Engineer: The site on this putative nucleotidyltransferase from Cyanophyceae is mostly helical, with exposed aromatic and leucine side chains among glutamines and charged residues. How does a nanobody cover the greasy parts while satisfying their polar neighbours?

The target sequence: MIQSISSAQLASYRAHGQKREQERREYQLLRQQKGWFVARQSAQILKQEFRAKRVKLFGSMLYLKRIHRESDLDIAVEGLIDCQYFQAVTRLLDLSDLSVDLVQVEHINTKLLTIINQEGVDL

The starting nanobody: QVKLQQSGGGLVQPGGSLRLSCAASESIFNFFFFGWYRQAPGNQRELVATIDPFGNPAYADSVKGRFTISRDNAKNTVYLQMNNLEPGDTAVYYCNLTVFISPDTPIQYWGQGTQVTVSS

This is the structural model for those sequences.
Amino acid sequence: MIQSISSAQLASYRAHGQKREQERREYQLLRQQKGWFVARQSAQILKQEFRAKRVKLFGSMLYLKRIHRESDLDIAVEGLIDCQYFQAVTRLLDLSDLSVDLVQVEHINTKLLTIINQEGVDL
Amino acid sequence: QVKLQQSGGGLVQPGGSLRLSCAASESIFNFFFFGWYRQAPGNQRELVATIDPFGNPAYADSVKGRFTISRDNAKNTVYLQMNNLEPGDTAVYYCNLTVFISPDTPIQYWGQGTQVTVSS
């Protein structure tokens, strides 16, 4: 029974593995950068068109290794009037194909608010 | 067209330090990211560090705690401070500038590369 792989076969397997990992990291980086770009546009819209006071980015987009195909753009907003919430979400979804999770800090539990205040990045 | 001019690099002993610099030829008004990549002979290019427009860095696990990326927006320059260098850090280092015009239209610029050699 052959239980070992030649040095040439091992090198080929490692090269293919390295290439796939590089491609995954490059995808994660570009998606994160896209997320930051859309987040900044979102904050501009929320402040200028919806008169929001503060806007933060939080969640997986802050952490490169947590980025995957289904990662949401998580945005926390302060001062968005409740009746404008769905208009705001619609406006943000028009910016890109990213899924957007817009959170009004006035309506969330204390645990999530603490996370956003401690880890969130002002936009 | 933006050009990236790299400087720094060279030969150091294990445990030594180097500082790489990369200057963009023009002021950049769009939303942009700087990054450092490296490529050793026979290997794929790998991300080393990035810094976003707000100054938030991210690092590859292999360099975390030893390397520091920073930027000077007034000089359109990104830096990579490399401490406690190891032979495995030997590579050609490339700076990258990624500029977004729209969510689906990133434009990437690459520096010319600089050799870093850590002799054992």

Analyst: Every structure and every effect on binding here is a computational judgement of a modelled interface, and none is measured. Numbering runs sequentially along each chain, with no antibody scheme.

At the start, the binder's Phe31, Phe33, Phe54 and Phe100 gather around the target's Gln33, Trp36 and Phe37. Binder residues Arg45, Asp61 and Asp104 form salt bridges with the target's Glu26, Lys65 and Lys34, respectively.

Engineer: Take glutamine in place of the binder's Phe33, isoleucine in place of Thr50 and tyrosine in place of Pro103. Does that raise, lower or preserve binding?

Analyst: It lowers predicted binding sharply. Originally, Phe33 in CDR1 lies against the target's Gln33 and Trp36, Thr50 in CDR2 against Leu29, and Pro103 in CDR3 against Lys34, Phe37, Val38 and Ser96. The mutant has no reliable placement, so its contacts cannot tell us which mutation matters.

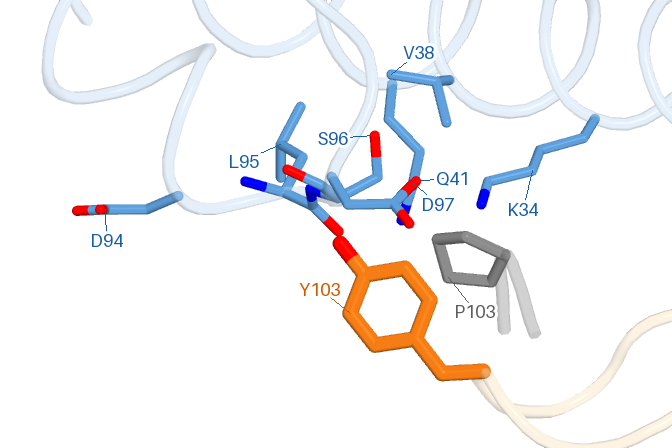
Tyrosine in place of Pro103, laid onto the earlier pose near target Lys34, Val38 and Ser96, with the old side chain gray, the new one orange and target residues blue. Here and below, any dashes link polar atoms that lie close in one sampled model; the text goes by what most predictions agree on, which may be fewer bonds.

Engineer: Do leucine in place of Phe31 and phenylalanine in place of Ile101 make the binder stickier?

Analyst: No, it is predicted to be much less sticky. Phe31 in CDR1 rests on the target's Trp36, Phe37 and Arg40, while Ile101 in CDR3 only grazes Phe37. No dependable pose emerges. Leucine may be a poor substitute for a flat ring among aromatics and arginine, but the pair cannot be separated.

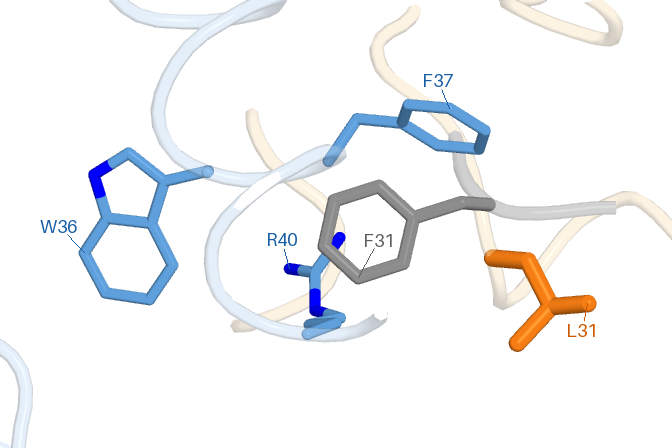
Leucine in place of Phe31, with target Trp36, Phe37 and Arg40.

Engineer: Does binding improve with proline in place of Phe33, aspartate in place of Asn56 and tryptophan in place of Phe100?

Analyst: No, predicted binding is far worse. Phe100 in CDR3 sits against the target's Gln33, Lys34 and Phe37, whereas Asn56 in CDR2 has no lasting contact. Two interface rings change at once, and the resulting pose is too uncertain to interpret.

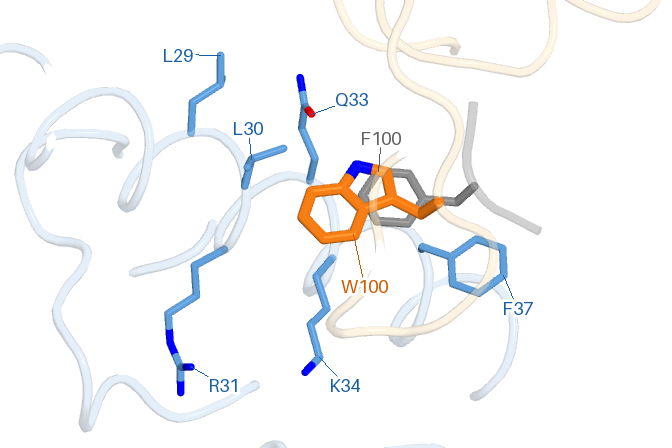
Tryptophan in place of Phe100, laid onto the earlier pose near target Gln33, Lys34 and Phe37.

Engineer: With tyrosine in place of both Phe33 and Asn56, would the binder lose grip?

Analyst: Yes, its modelled grip loosens greatly. Tyrosine keeps the ring that meets the target's Gln33 and Trp36 but adds a hydroxyl, and position 56 gains bulk. Either might be hard to accommodate; without a trustworthy pose, that remains a guess.

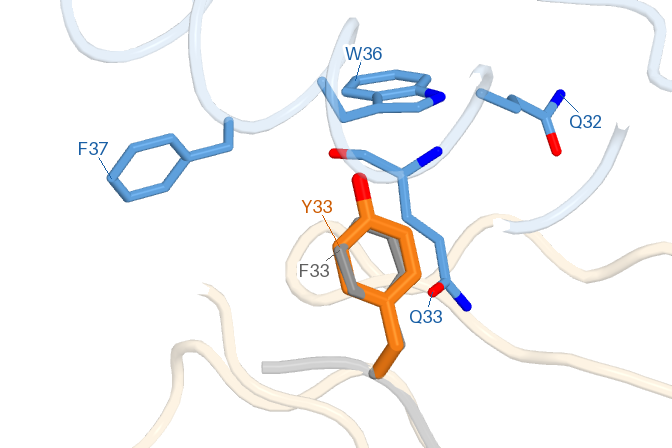
Tyrosine in place of Phe33, laid onto the earlier pose near target Gln32, Gln33 and Trp36.

Engineer: After putting tyrosine in place of Phe33 and isoleucine in place of Pro103, does binding go down?

Analyst: Yes, it goes down steeply in the prediction, with no settled placement. Isoleucine could offer hydrophobic surface to the target's Phe37 and Val38, but it lacks the ring with which proline restrains a loop. The tyrosine may contribute too.

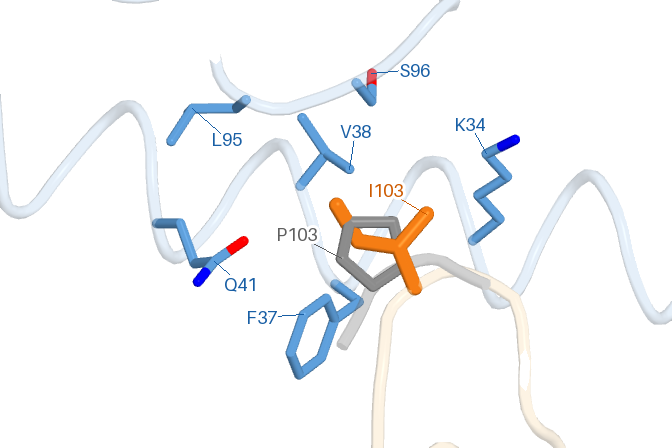
Isoleucine in place of Pro103, with target Lys34, Phe37, Val38 and Ser96.

Engineer: Do leucine in place of Phe33 and glutamine in place of Ser102 undermine what the best design so far does well?

Analyst: Yes, they are predicted to undermine it badly. Leucine removes the aromatic face beside the target's Trp36, and glutamine lengthens a CDR3 residue that only brushes Phe37. The mutant's position is unresolved, so contacts give no explanation.

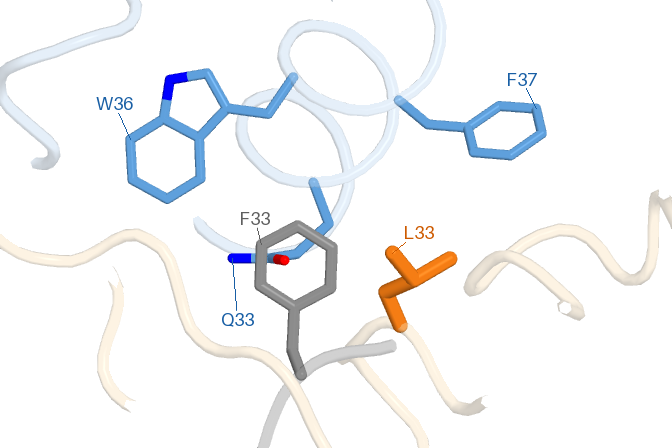
Leucine in place of Phe33, with target Gln33, Trp36 and Phe37.

Engineer: Which way does binding move with alanine in place of Ser102 and isoleucine in place of Pro103?

Analyst: The computed binding falls, plainly though less drastically, and the pose is again unreliable. Both mutations lie in CDR3 near the target's Phe37, so disturbing this turn appears costly even with CDR1 intact.

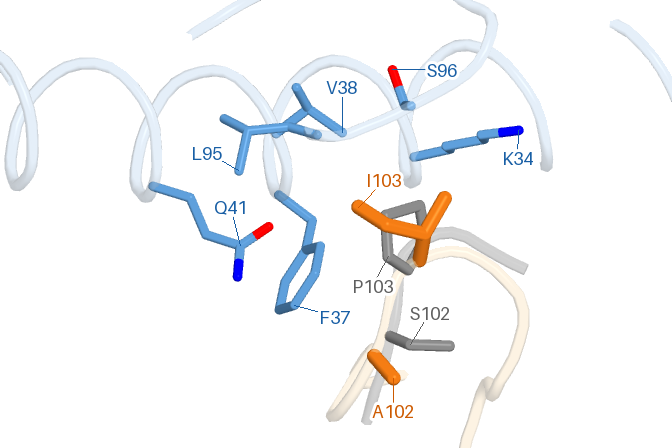
Isoleucine in place of Pro103 and alanine in place of Ser102, with target Phe37, Val38 and Ser96.

Engineer: Is the binder stickier with histidine in place of Phe100 and arginine in place of Pro103?

Analyst: No, it is expected to be far less sticky. Both original residues touch the target's Lys34 and Phe37. Histidine is more polar, and arginine would bring positive charge near that lysine. That could be unfavorable, though no credible pose confirms it.

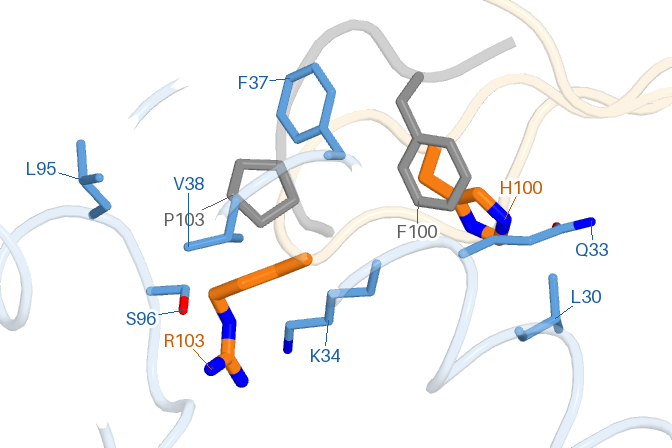
Arginine in place of Pro103 and histidine in place of Phe100, laid onto the earlier pose near target Lys34, Phe37 and Val38.

Engineer: Do leucine in place of Phe100, lysine in place of Ile101 and alanine in place of Pro103 improve binding?

Analyst: No, they make predicted binding much worse. The CDR3 side chains covering the target's Lys34 and Phe37 shrink, and a charge appears between them. Lost coverage is a plausible cause, but the complex has no firm arrangement to inspect.

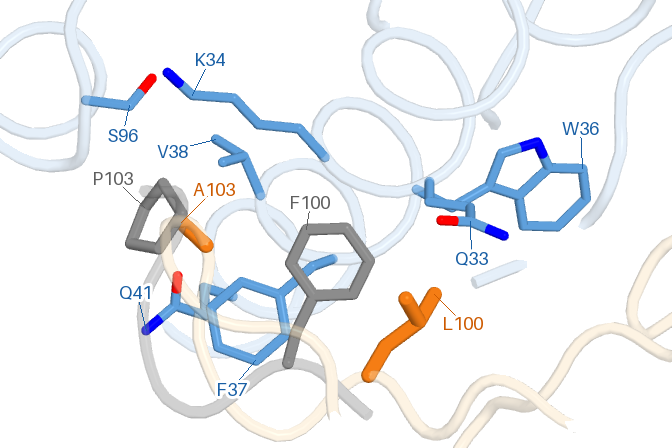
Alanine in place of Pro103 and leucine in place of Phe100, with target Lys34, Phe37 and Val38.

Engineer: Would glutamate in place of Asp52 and methionine in place of Phe100 loosen the grip?

Analyst: Yes, the predicted grip is weaker, with an uncertain pose. Asp52 in CDR2 just reaches the target's Trp36, and glutamate keeps its charge. Phe100 has now given way to larger, polar and flexible side chains without success, which suggests its shape matters, although other mutations always accompany the change.

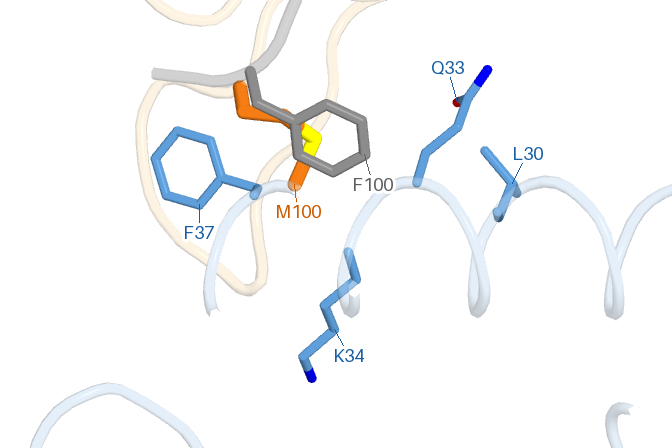
Methionine in place of Phe100, with target Leu30, Gln33, Lys34 and Phe37.

Engineer: Does binding drop with asparagine in place of Asp52 and tyrosine in place of Pro106?

Analyst: No, predicted binding rises greatly instead. The neutral Asn52 settles against the target's Trp36, as does the binder's Asn56. Tyr106 in CDR3 reaches the target's Leu30, where proline made no steady contact. The binder's Arg45 loses its salt bridge to Glu26, and Thr98 leaves Gln33. Shedding a charge beside an aromatic ring and covering an exposed leucine could both help. The pair is carried forward in the new best design so far.

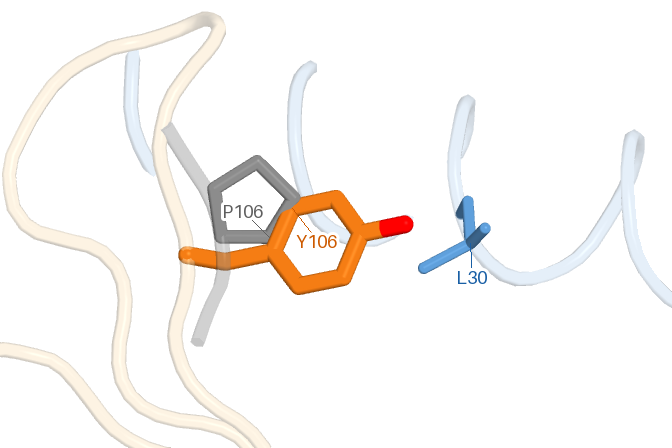
Tyrosine in place of Pro106, with target Leu30.

Engineer: Do aspartate in place of Ala58 and threonine in place of Ile101 undermine that design?

Analyst: No, they are predicted to build on it, and both are kept. The local contacts explain little: position 58 in CDR2 still touches the target's Leu64, and position 101 still skims Phe37. Aspartate may suit the nearby Lys65. Elsewhere, the binder's Phe31 trades Phe37 for Leu123, Phe33 gains Gln32, framework Tyr37 meets Glu26, and Phe54 leaves Arg40 and Leu123.

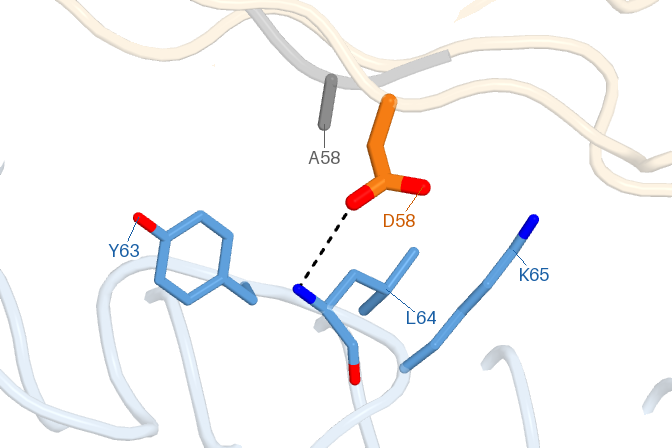
Aspartate in place of Ala58, with target Tyr63, Leu64 and Lys65.

Engineer: What happens to binding with proline in place of both Phe31 and Phe33, and isoleucine in place of Asn56?

Analyst: Predicted binding is lower than for the best design so far. Phe31 covers the target's Trp36, Arg40 and Leu123, but Pro31 hardly reaches Arg40. Pro33 keeps Gln33 while losing Gln32 and Trp36. Ile56 finds the target's Leu62, the salt bridge to Lys65 passes from the binder's Asp61 to Asp58, and Tyr37 leaves Glu26. Removing both CDR1 rings probably sacrifices too much packing.

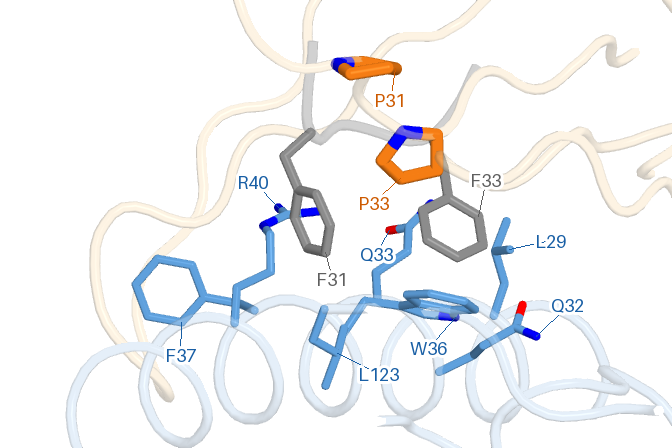
Proline in place of Phe33 and Phe31, with target Gln32, Gln33, Trp36 and Arg40.

Engineer: Do proline in place of Phe33, alanine in place of Phe54 and isoleucine in place of Asn56 make it stickier?

Analyst: Yes, it is predicted to be stickier, and all three are carried forward. Here Pro33 retains the target's Gln32, Gln33 and Trp36 and adds a backbone hydrogen bond to Gln33. Ala54 in CDR2 gives up Trp36 but keeps Val121, and the previously idle position 56 meets Tyr63.

The binder's Phe32 gains Phe37, and new hydrogen bonds link the Leu47 backbone to the target's Arg25, and Asn52 to the target's Leu62 backbone. Phe31 leaves Trp36 and Leu123, and Asp61 loses Lys65. Smaller side chains may let the binder settle closer. The previous mutant shares Pro33 and Ile56, so the difference lies in keeping Phe31, trimming Phe54, or both.

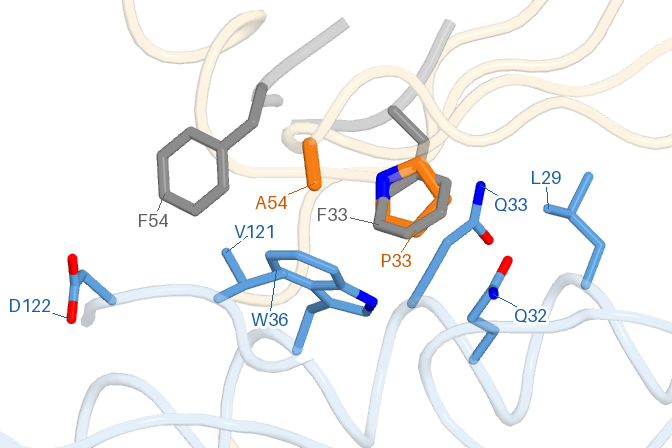
Proline in place of Phe33 and alanine in place of Phe54, with target Gln32, Gln33, Trp36 and Val121.

Engineer: Does binding improve with phenylalanine in place of Pro33, aspartate in place of Asn52 and serine in place of Pro103?

Analyst: No, modelled binding gets worse. Phe33 touches the same target residues but lacks the backbone hydrogen bond. Asp52 stays on Trp36 yet loses the bond to the Leu62 backbone, consistent with aspartate lacking asparagine's donor group. Ser103 bonds to the target's Leu95 backbone and keeps Ser96, but abandons Phe37 and Val38. The binder's Phe32 and Ile56 lose their aromatic partners, and its Asp104 approaches the target's like-charged Asp97. One new hydrogen bond apparently cannot repay all that.

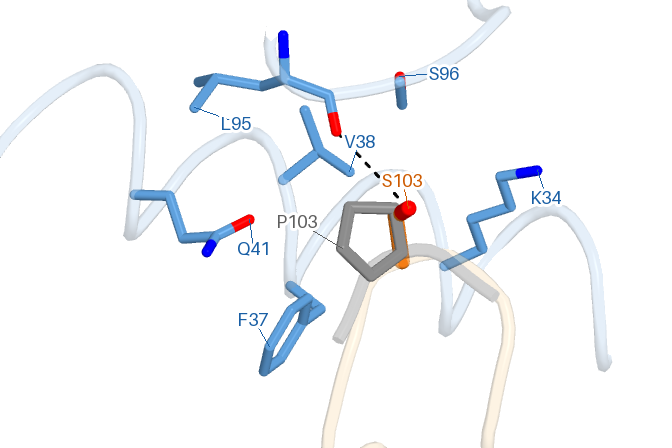
Serine in place of Pro103, with target Phe37, Val38, Leu95 and Ser96.

Engineer: With leucine in place of Phe31, serine in place of Thr50 and tyrosine in place of Pro53, would the grip loosen?

Analyst: Yes, the predicted grip loosens greatly. Leu31 scarcely touches the target's Arg40, where Phe31 has packing and a backbone hydrogen bond. Ser50, a methyl group short of threonine, nearly loses Leu29 and Leu64. Tyr53 in CDR2 keeps Trp36 and adds packing and a hydrogen bond with Arg40, while Ala54 gains Trp36 and Ile56 gains Leu62. But the binder's Pro33 loses Gln32, Trp36 and its bond to Gln33, and Asp104 nears the target's Asp97. The larger ring may push CDR1 away, though no mutant isolates it.

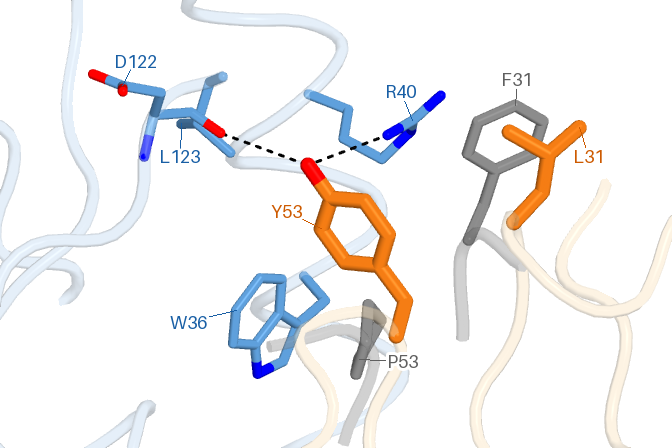
Tyrosine in place of Pro53 and leucine in place of Phe31, with target Trp36 and Arg40.

Engineer: Which design comes out best overall?

Analyst: The one carrying Pro33, Asn52, Ala54, Ile56, Asp58, Thr101 and Tyr106. It has a confidently modelled interface and far better predicted binding than the start.

Its sequence: QVKLQQSGGGLVQPGGSLRLSCAASESIFNFFPFGWYRQAPGNQRELVATINPAGIPDYADSVKGRFTISRDNAKNTVYLQMNNLEPGDTAVYYCNLTVFTSPDTYIQYWGQGTQVTVSS

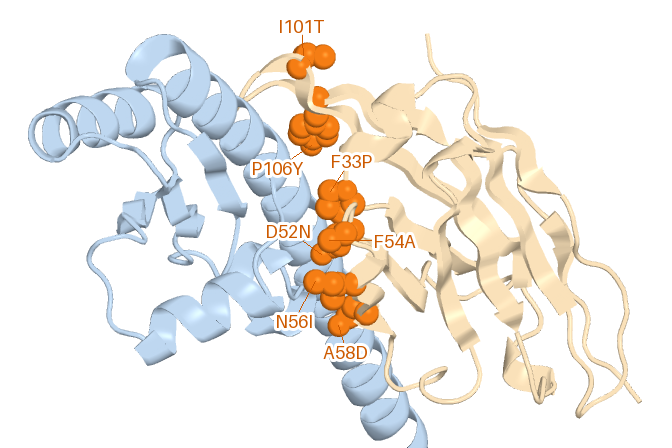
The whole final complex, with the target pale blue, the binder pale orange and side chains that differ from the start as orange spheres.

Engineer: What does this target want from a binder?

Analyst: The predictions favor close nonpolar packing along the helix from the target's Leu29 to Arg40. That means aromatic rings at binder positions 31, 100 and 106, facing Arg40, Phe37 and Leu30 respectively, plus proline at 103 against Phe37 and Val38 and threonine at 50 against Leu29 and Leu64. Around Trp36 they favor compact, uncharged residues: Pro33, Asn52 and Pro53, with a small Ala54 alongside and Ile56 reaching Tyr63.

Charges suit the flanks, where the final design pairs its Asp58 with the target's Arg25 and Lys65, Arg45 with Glu26, and Asp104 with Lys34.

The predictions disfavor replacing the binder's Phe31, Phe100 or Pro103, placing an acid at 52, or trading broad packing for an isolated hydrogen bond. Pro33 appears in both gains and losses, so it needs suitable neighbours. Because every mutant combines mutations, these preferences are firmest as combinations.